Tuning a nanobody against holo-[acyl-carrier-protein] synthase

The target is bacterial holo-[acyl-carrier-protein] synthase: MVQEYKRDDSIIGVGTDIIEIDRVKLAVERSGSRFLERVYTSAEIAYCEARRDRISCYAARFAAKEAVLKAIGSGLSGCRWVEVEVSRSREGPPGVLLHGAAAALAAKRGIGSLHITLSHSREFAVAFAVATGRGANA

The starting nanobody, numbered sequentially along its chain, is: EVQLVESGGGLVQPGGSLRLSCAASDYIQSDYVMGWYRQAPGKGREFVAAISQDSPSTYADSVKGRFTISRDNSKNTVYLQMNSLRAEDTAVYYCAAMRYGTHIKVYWGQGTQVTVSS

Predicted starting complex, target first:
């Protein structure tokens, strides 16, 4: 039945973040696992530690977490970085999994889709996030 | 998969209280957010409240202070305590289990009617 939902591609929010890779390198050097476990999920740590360019991997994911939090309309005080998980499939672009307060905020905001992209150069990592409707209330 | 069954709806006078329950047929994974939504006649489905495993509950502004969402993991059940009910709270209330990946995945209950009327 067509009536159950109106098509809703509207953008609810966008976010971007850029970070110097050296800032992440210094955080890892100074705080090690304490920094990593506060910011990243165990799945993200396992993924990045398996890569040659592990610091760039972490920096790109930090930028992605910040971009997502901006897109869903949260300040950092309301949601934790670990509640935004960058996921990888073997055959697709990176995805996002929300947990905890970030997921509850997405529910309140009517978010149904969350798309990210991330990239880095030698010195910087950047990410963009777009949150669109068609959530549970659509 | 997951099946959700709401109960506790009914007819109540303004100012009254009701408690809705949502029982899940299977264990709900920790990465799911449980929520309540409502749909009044002629309107779209709107967010009421959400609760996750380890975070404070979130509410629509229109119900904040009057409604309380809670969960009992041992019974795999989510509750919505509704106090100080008003006529505008009249709606079918739906329980939802939601997983926020790139695209939301939602499991819905059948709904339970709440009618606030003199």
């Amino acid at each position: 039945m067509v009536q159950e939902y109106k098509r809703d591609d509207s953008i609810i929010g966008v976010g971007t973040d850029i970070i110097e890779i050296d800032r992440v390198k210094l955080a890892v050097e100074r705080s090690g696992s304490r920094f990593l476990e506060r910011v990243y999920t165990s799945a993200e740590i396992a993924y990045c530690e398996a890569r040659r360019d592990r610091i760039s991997c972490y920096a790109a994911r930090f930028a992605a977490k910040e971009a997502v939090l901006k897109a869903i309309g949260s300040g950092l005080s309301g949601c934790r970085w670990v509640e935004v998980e960058v996921s990888r499939s073997r055959e697709g672009p990176p995805g996002v999994l929300l947990h905890g307060a970030a997921a509850a905020l997405a529910a309140k905001r009517g978010i149904g889709s969350l798309h990210i992209t991330l990239s880095h150069s030698r010195e910087f990592a950047v990410a963009f996030a777009v949150a669109t409707g068609r959530g549970a209330n659509a | 998969e997951v099946q959700l069954v709401e109960s506790g709806g009914g007819l109540v006078q303004p100012g009254g209280s009701l408690r809705l329950s949502c029982a899940a047929s299977d264990y709900i994974q920790s990465d799911y957010v449980m929520g309540w939504y409502r749909q009044a006649p002629g309107k779209g489905r709107e967010f009421v409240a959400a609760i996750s495993q380890d975070s404070p509950s979130t509410y629509a502004d229109s119900v904040k202070g009057r409604f309380t969402i809670s969960r009992d993991n041992s019974k795999n059940t989510v509750y919505l305590q509704m106090n100080s009910l008003r006529a505008e709270d009249t709606a079918v209330y739906y329980c939802a289990a939601m997983r926020y990946g790139t695209h939301i995945k939602v499991y819905w209950g059948q709904g339970t009617q709440v009618t606030v009327s003199s």

Every structure and outcome here is computed, and none has been confirmed by experiment.

Problem: Is M98V, in the binder's CDR3, bad news for binding?

Solution: Yes, predicted binding suffers. Met98 rests against target Ala107 and Ala136, whereas valine only grazes Ala136. The shorter side chain probably cannot span the gap.

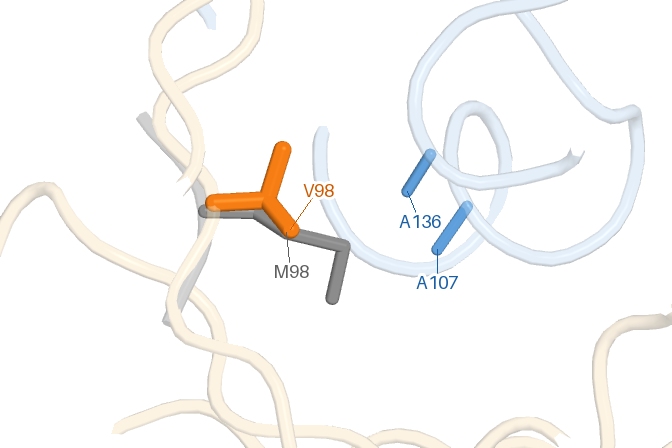
M98V beside target Ala107 and Ala136, with the old side chain gray, the new one orange and target residues blue. Each close-up shows one of several predicted models, with close polar atoms joined by dashes; the text goes by what most predictions agree on, which may be fewer bonds.

Problem: Does H103N, in CDR3, reduce affinity?

Solution: Yes, predicted affinity falls sharply. His103 hydrogen-bonds to target Ser113, while asparagine merely brushes Gly112 and Ser113. Asparagine can form hydrogen bonds too, but may lack the reach here.

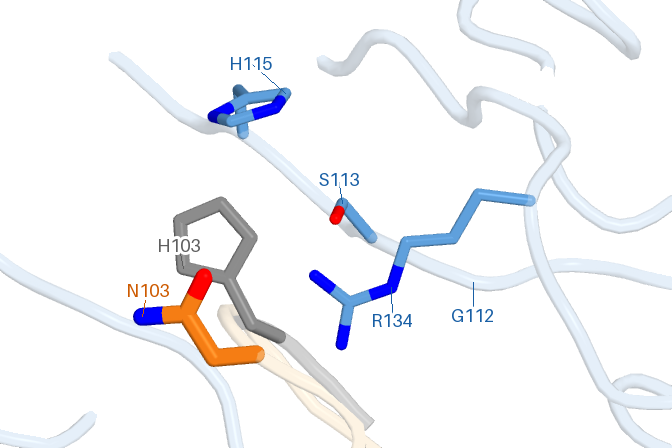
H103N beside target Gly112, Ser113 and His115.

Problem: Are the CDR3 mutations Y100V and I104Y together predicted to strengthen or weaken binding?

Solution: They are predicted to weaken it greatly, leaving no reliable bound arrangement. In the parent sequence, Tyr100 nestles among target Leu98, Ala103, Ala106, Ala107 and Ile111, and Ile104 lies against Gly112 and Gly135. One side chain shrinks as the other grows, so neither can take the blame alone.

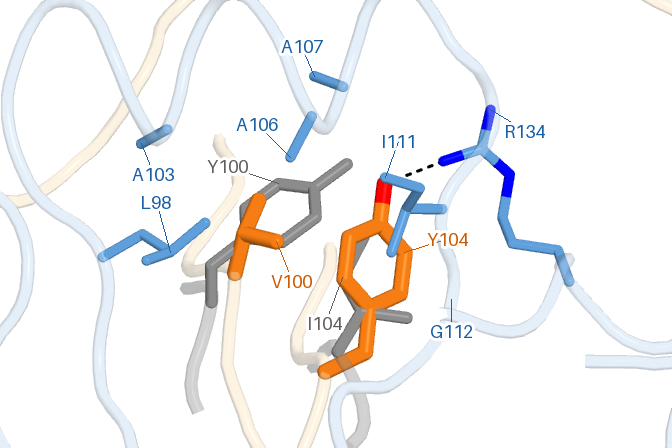
Y100V and I104Y with target Leu98, Ala107, Ile111 and Gly112.

Problem: Can you tell whether D31T, in CDR1, improves or worsens binding?

Solution: It worsens predicted binding considerably. Both side chains hardly reach target His99, and binder Tyr37 loses its contact with target Asn137. These small changes do not explain so large a drop.

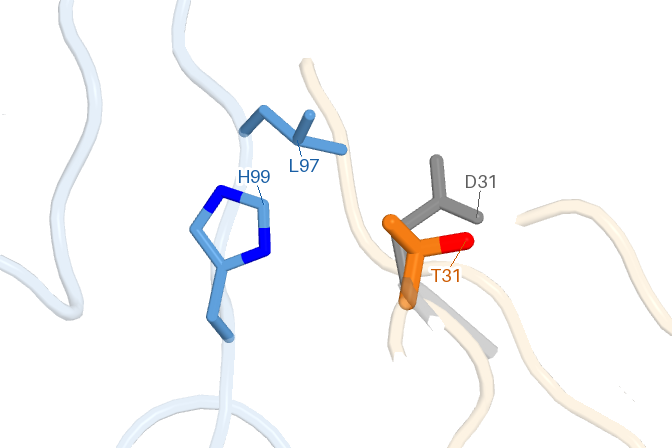
D31T near target Leu97 and His99.

Problem: Is there any binding benefit from I104F in CDR3?

Solution: Neither benefit nor harm is predicted, so the parent sequence stays. Phenylalanine still lies against target Gly112 and Gly135 and adds Ala136, but the backbone hydrogen bond to Gly112 goes, as do some binder contacts with Ala107. Gains and losses may cancel.

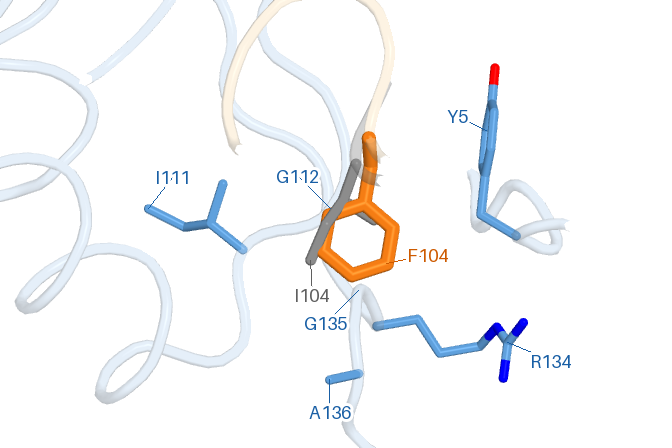
I104F beside target Gly112, Gly135 and Ala136.

Problem: Is pairing S55A in CDR2 with Y100S in CDR3 bad news for binding?

Solution: Yes, predicted binding suffers badly, and the candidate cannot be placed with confidence. Alanine lacks the hydroxyl that binder Ser55 offers the backbone of target Ala101. Small, polar serine also seems a poor substitute for Tyr100 in the hydrophobic patch around target Leu98, though the two effects cannot be separated.

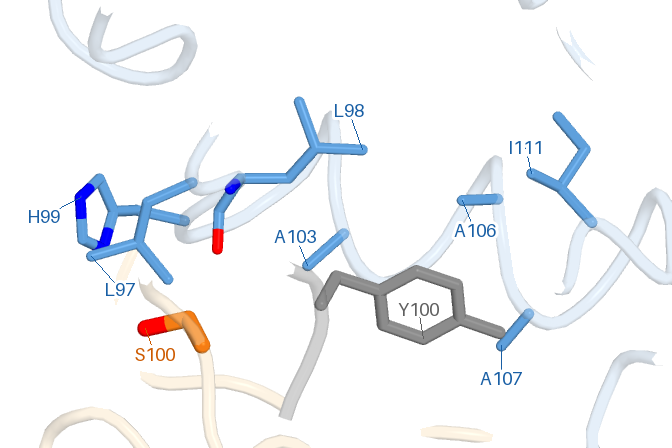
Y100S laid onto the parent's pose, with target Leu98, Ala106, Ala107 and Ile111.

Problem: Does I104E, in CDR3, reduce affinity?

Solution: Yes, expected affinity drops steeply, and no dependable complex emerges. Ile104 covers target Gly112 and Gly135, and burying a charge against these glycines is probably costly.

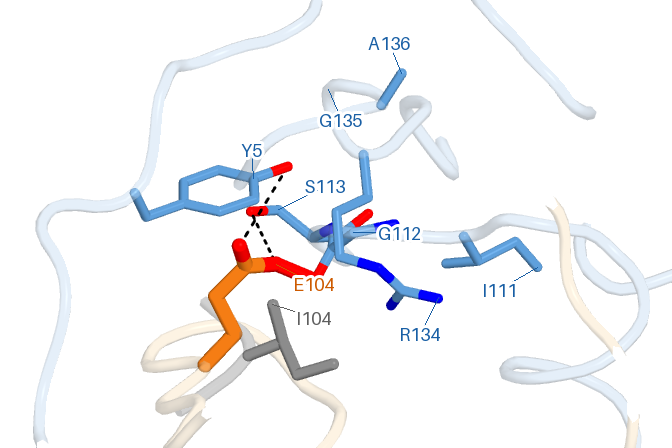
I104E with target Gly112, Arg134 and Gly135.

Problem: Is the candidate with P56A in CDR2 and G101A in CDR3 predicted to bind more strongly or more weakly?

Solution: It is predicted to bind more strongly, and becomes the parent sequence. Binder Ala56 settles against target Ala101, where proline had no lasting contact, although binder Ser55 lets go of the target. Binder position 101 still only skims target Val96, Leu97 and Leu114. Elsewhere, binder Asp31 meets target Leu97, and binder Asp54 nears the like-charged target Glu83. The loops may seat better overall, but neither mutation can be credited alone.

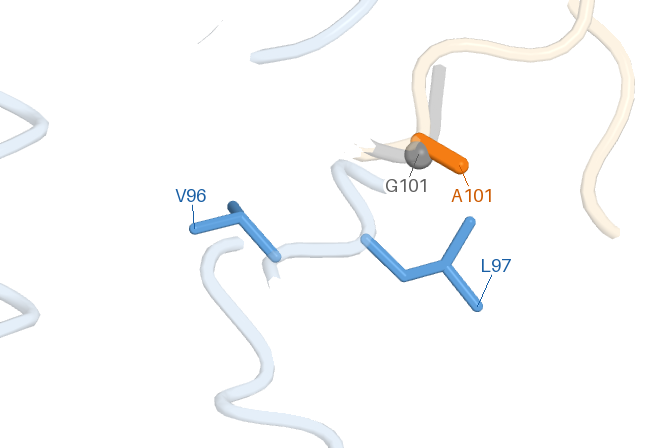
G101A beside target Val96 and Leu97.

Problem: Can you tell whether Y100I, in CDR3, improves or worsens binding?

Solution: It improves modelled binding and is carried forward. Isoleucine keeps the backbone hydrogen bond and packing with target Leu98, and trades Ala106 and Ala107 for Ala103. Binder Ala101 now rests on target Leu97. This patch apparently needs no aromatic ring, and a sizeable aliphatic side chain may let the loop fit more snugly.

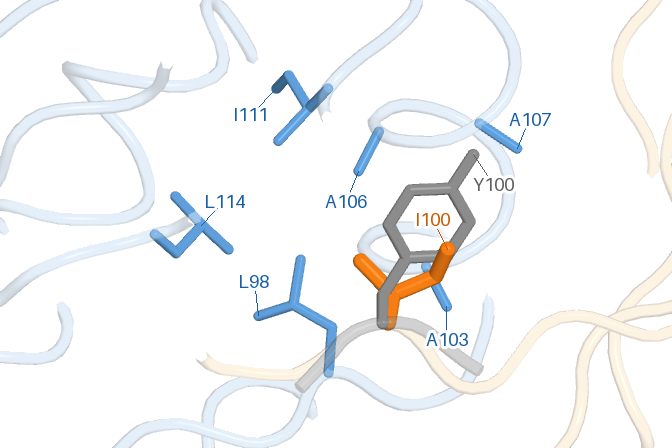
Y100I among target Leu98, Ala103, Ala106 and Ala107.

Problem: Is there any binding benefit from K105L in CDR3?

Solution: None; it is a predicted liability. Lys105 has no stable target contact, while leucine grazes target Val2, which binder Tyr107 now also meets. These contacts do not explain the loss, though an exposed position may simply suit a charged residue.

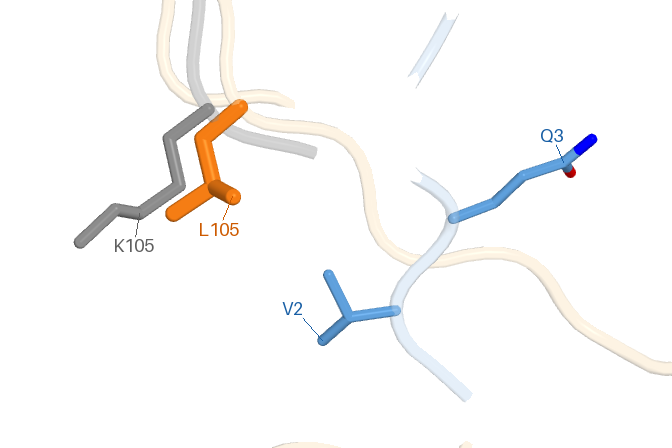
K105L near target Val2 and Gln3.

Problem: Are R99W and T102A, both in CDR3, bad news for binding?

Solution: Yes, computed binding suffers greatly. Tryptophan leans on target Leu97 as arginine does. Ala102 keeps the backbone pairing with target Val96 and Leu114, but loses threonine's side-chain hydrogen bond to the Val96 backbone. The missing hydroxyl may matter, but so may tryptophan's bulk or the lost charge.

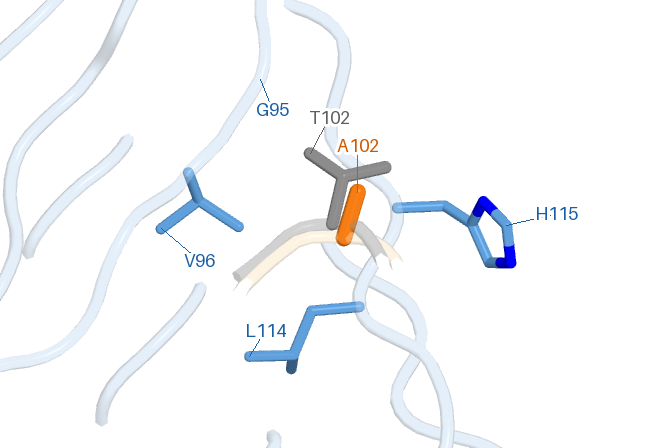
T102A beside target Gly95, Val96 and Leu114.

Problem: Does I104P, in CDR3, reduce affinity?

Solution: No, it raises predicted affinity and joins the parent sequence. Proline, which has no backbone NH, stays against target Gly112 without the hydrogen bond, and binder Thr102 loses its backbone pairing with target Leu114. However, binder Ile100 exchanges target Ala103 for Ala106, Ala107 and Ile111. Proline's rigidity may hold the loop in a shape that seats Ile100 better.

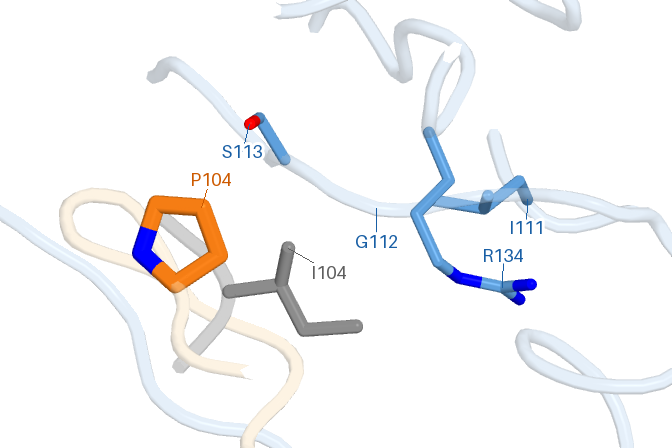
I104P beside target Ile111, Gly112 and Ser113.

Problem: Is T58E, in CDR2, predicted to strengthen or weaken binding?

Solution: Neither; predicted binding stays about the same, and the mutation is left behind. Glutamate keeps threonine's contacts with target Ala104 and Lys108, reaches Leu105 and forms a salt bridge with Lys108, while binder Trp108 loses target Ala138. That lysine already pairs with binder Asp61, so a second acid may add little.

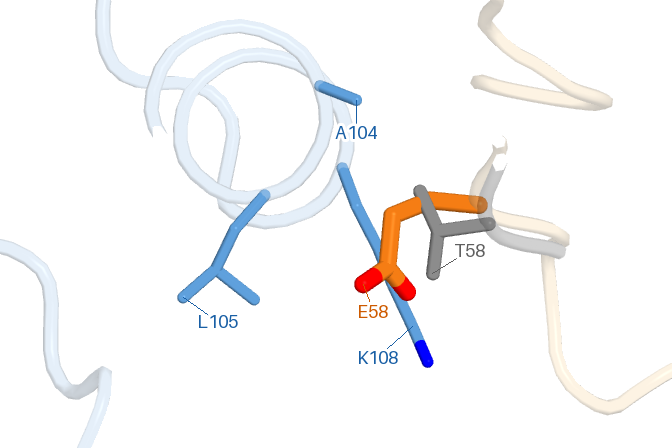
T58E beside target Ala104, Leu105 and Lys108.

Problem: Can you tell whether S52Y in CDR2, together with T102Q in CDR3, improves or worsens binding?

Solution: The pair makes predicted binding much worse, with no trustworthy placement on the target. Binder Ser52 sits against target Gly100, and binder Thr102 touches target Gly95 while hydrogen-bonding to the backbones of Val96 and Leu114. Either larger replacement could crowd these close approaches.

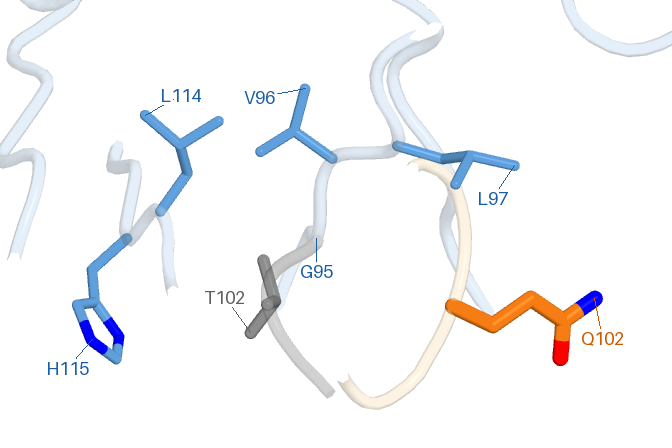
T102Q laid onto the parent's pose, with target Gly95, Val96 and Leu114.

Problem: Is there any binding benefit from V106S in CDR3?

Solution: The prediction shows no benefit and no harm, so the parent sequence stands. Val106 presses on target Arg134, whereas serine only brushes it and Tyr5. Binder Tyr37 gains a hydrogen bond to the backbone of target Ala107, perhaps offsetting lost contacts with target Arg80 and Ala138.

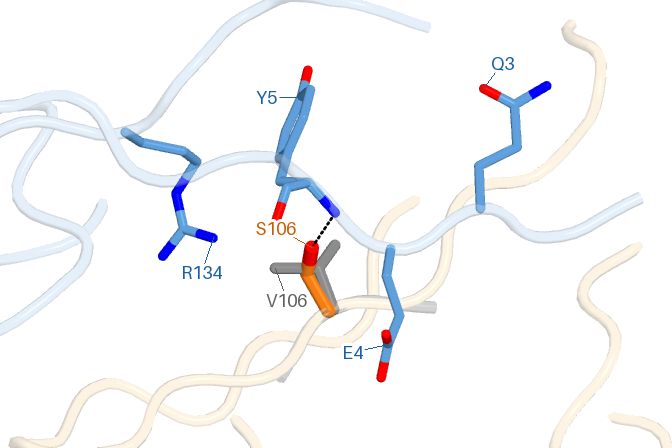
V106S near target Tyr5 and Arg134.

The best design carries P56A, G101A, Y100I and I104P, and is predicted to bind far better than the start, with a confidently modelled interface: EVQLVESGGGLVQPGGSLRLSCAASDYIQSDYVMGWYRQAPGKGREFVAAISQDSASTYADSVKGRFTISRDNSKNTVYLQMNSLRAEDTAVYYCAAMRIATHPKVYWGQGTQVTVSS

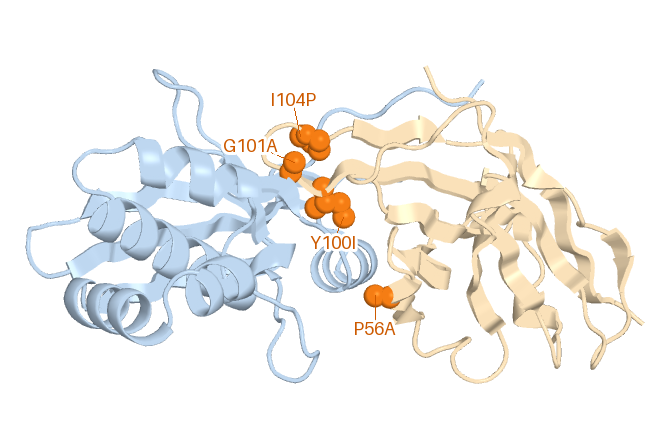
The final complex, with the target pale blue, the binder pale orange and the mutated side chains as orange spheres.

Against this target, the predictions favor a CDR3 whose residues 100 to 102 pair backbone to backbone with target Val96, Leu98 and Leu114. Binder position 100 suits a substantial hydrophobic side chain, with isoleucine the best tried, facing target Leu98, Ala106, Ala107 and Ile111. Position 104 prefers proline and tolerates isoleucine or phenylalanine. Alanines at binder positions 56 and 101 are favored as a pair, while framework Phe47 and Asp61 meet the target helix at Lys108.

The predictions also favor keeping binder Asp31, the long Met98, the hydrogen-bonding His103 and the charged Lys105, whereas positions 58 and 106 each tolerate the change tried. They argue against glutamate at 104 and, on the weaker evidence of paired mutations, against small residues at 100, bulky aromatics at 52 or 99, and replacing Thr102.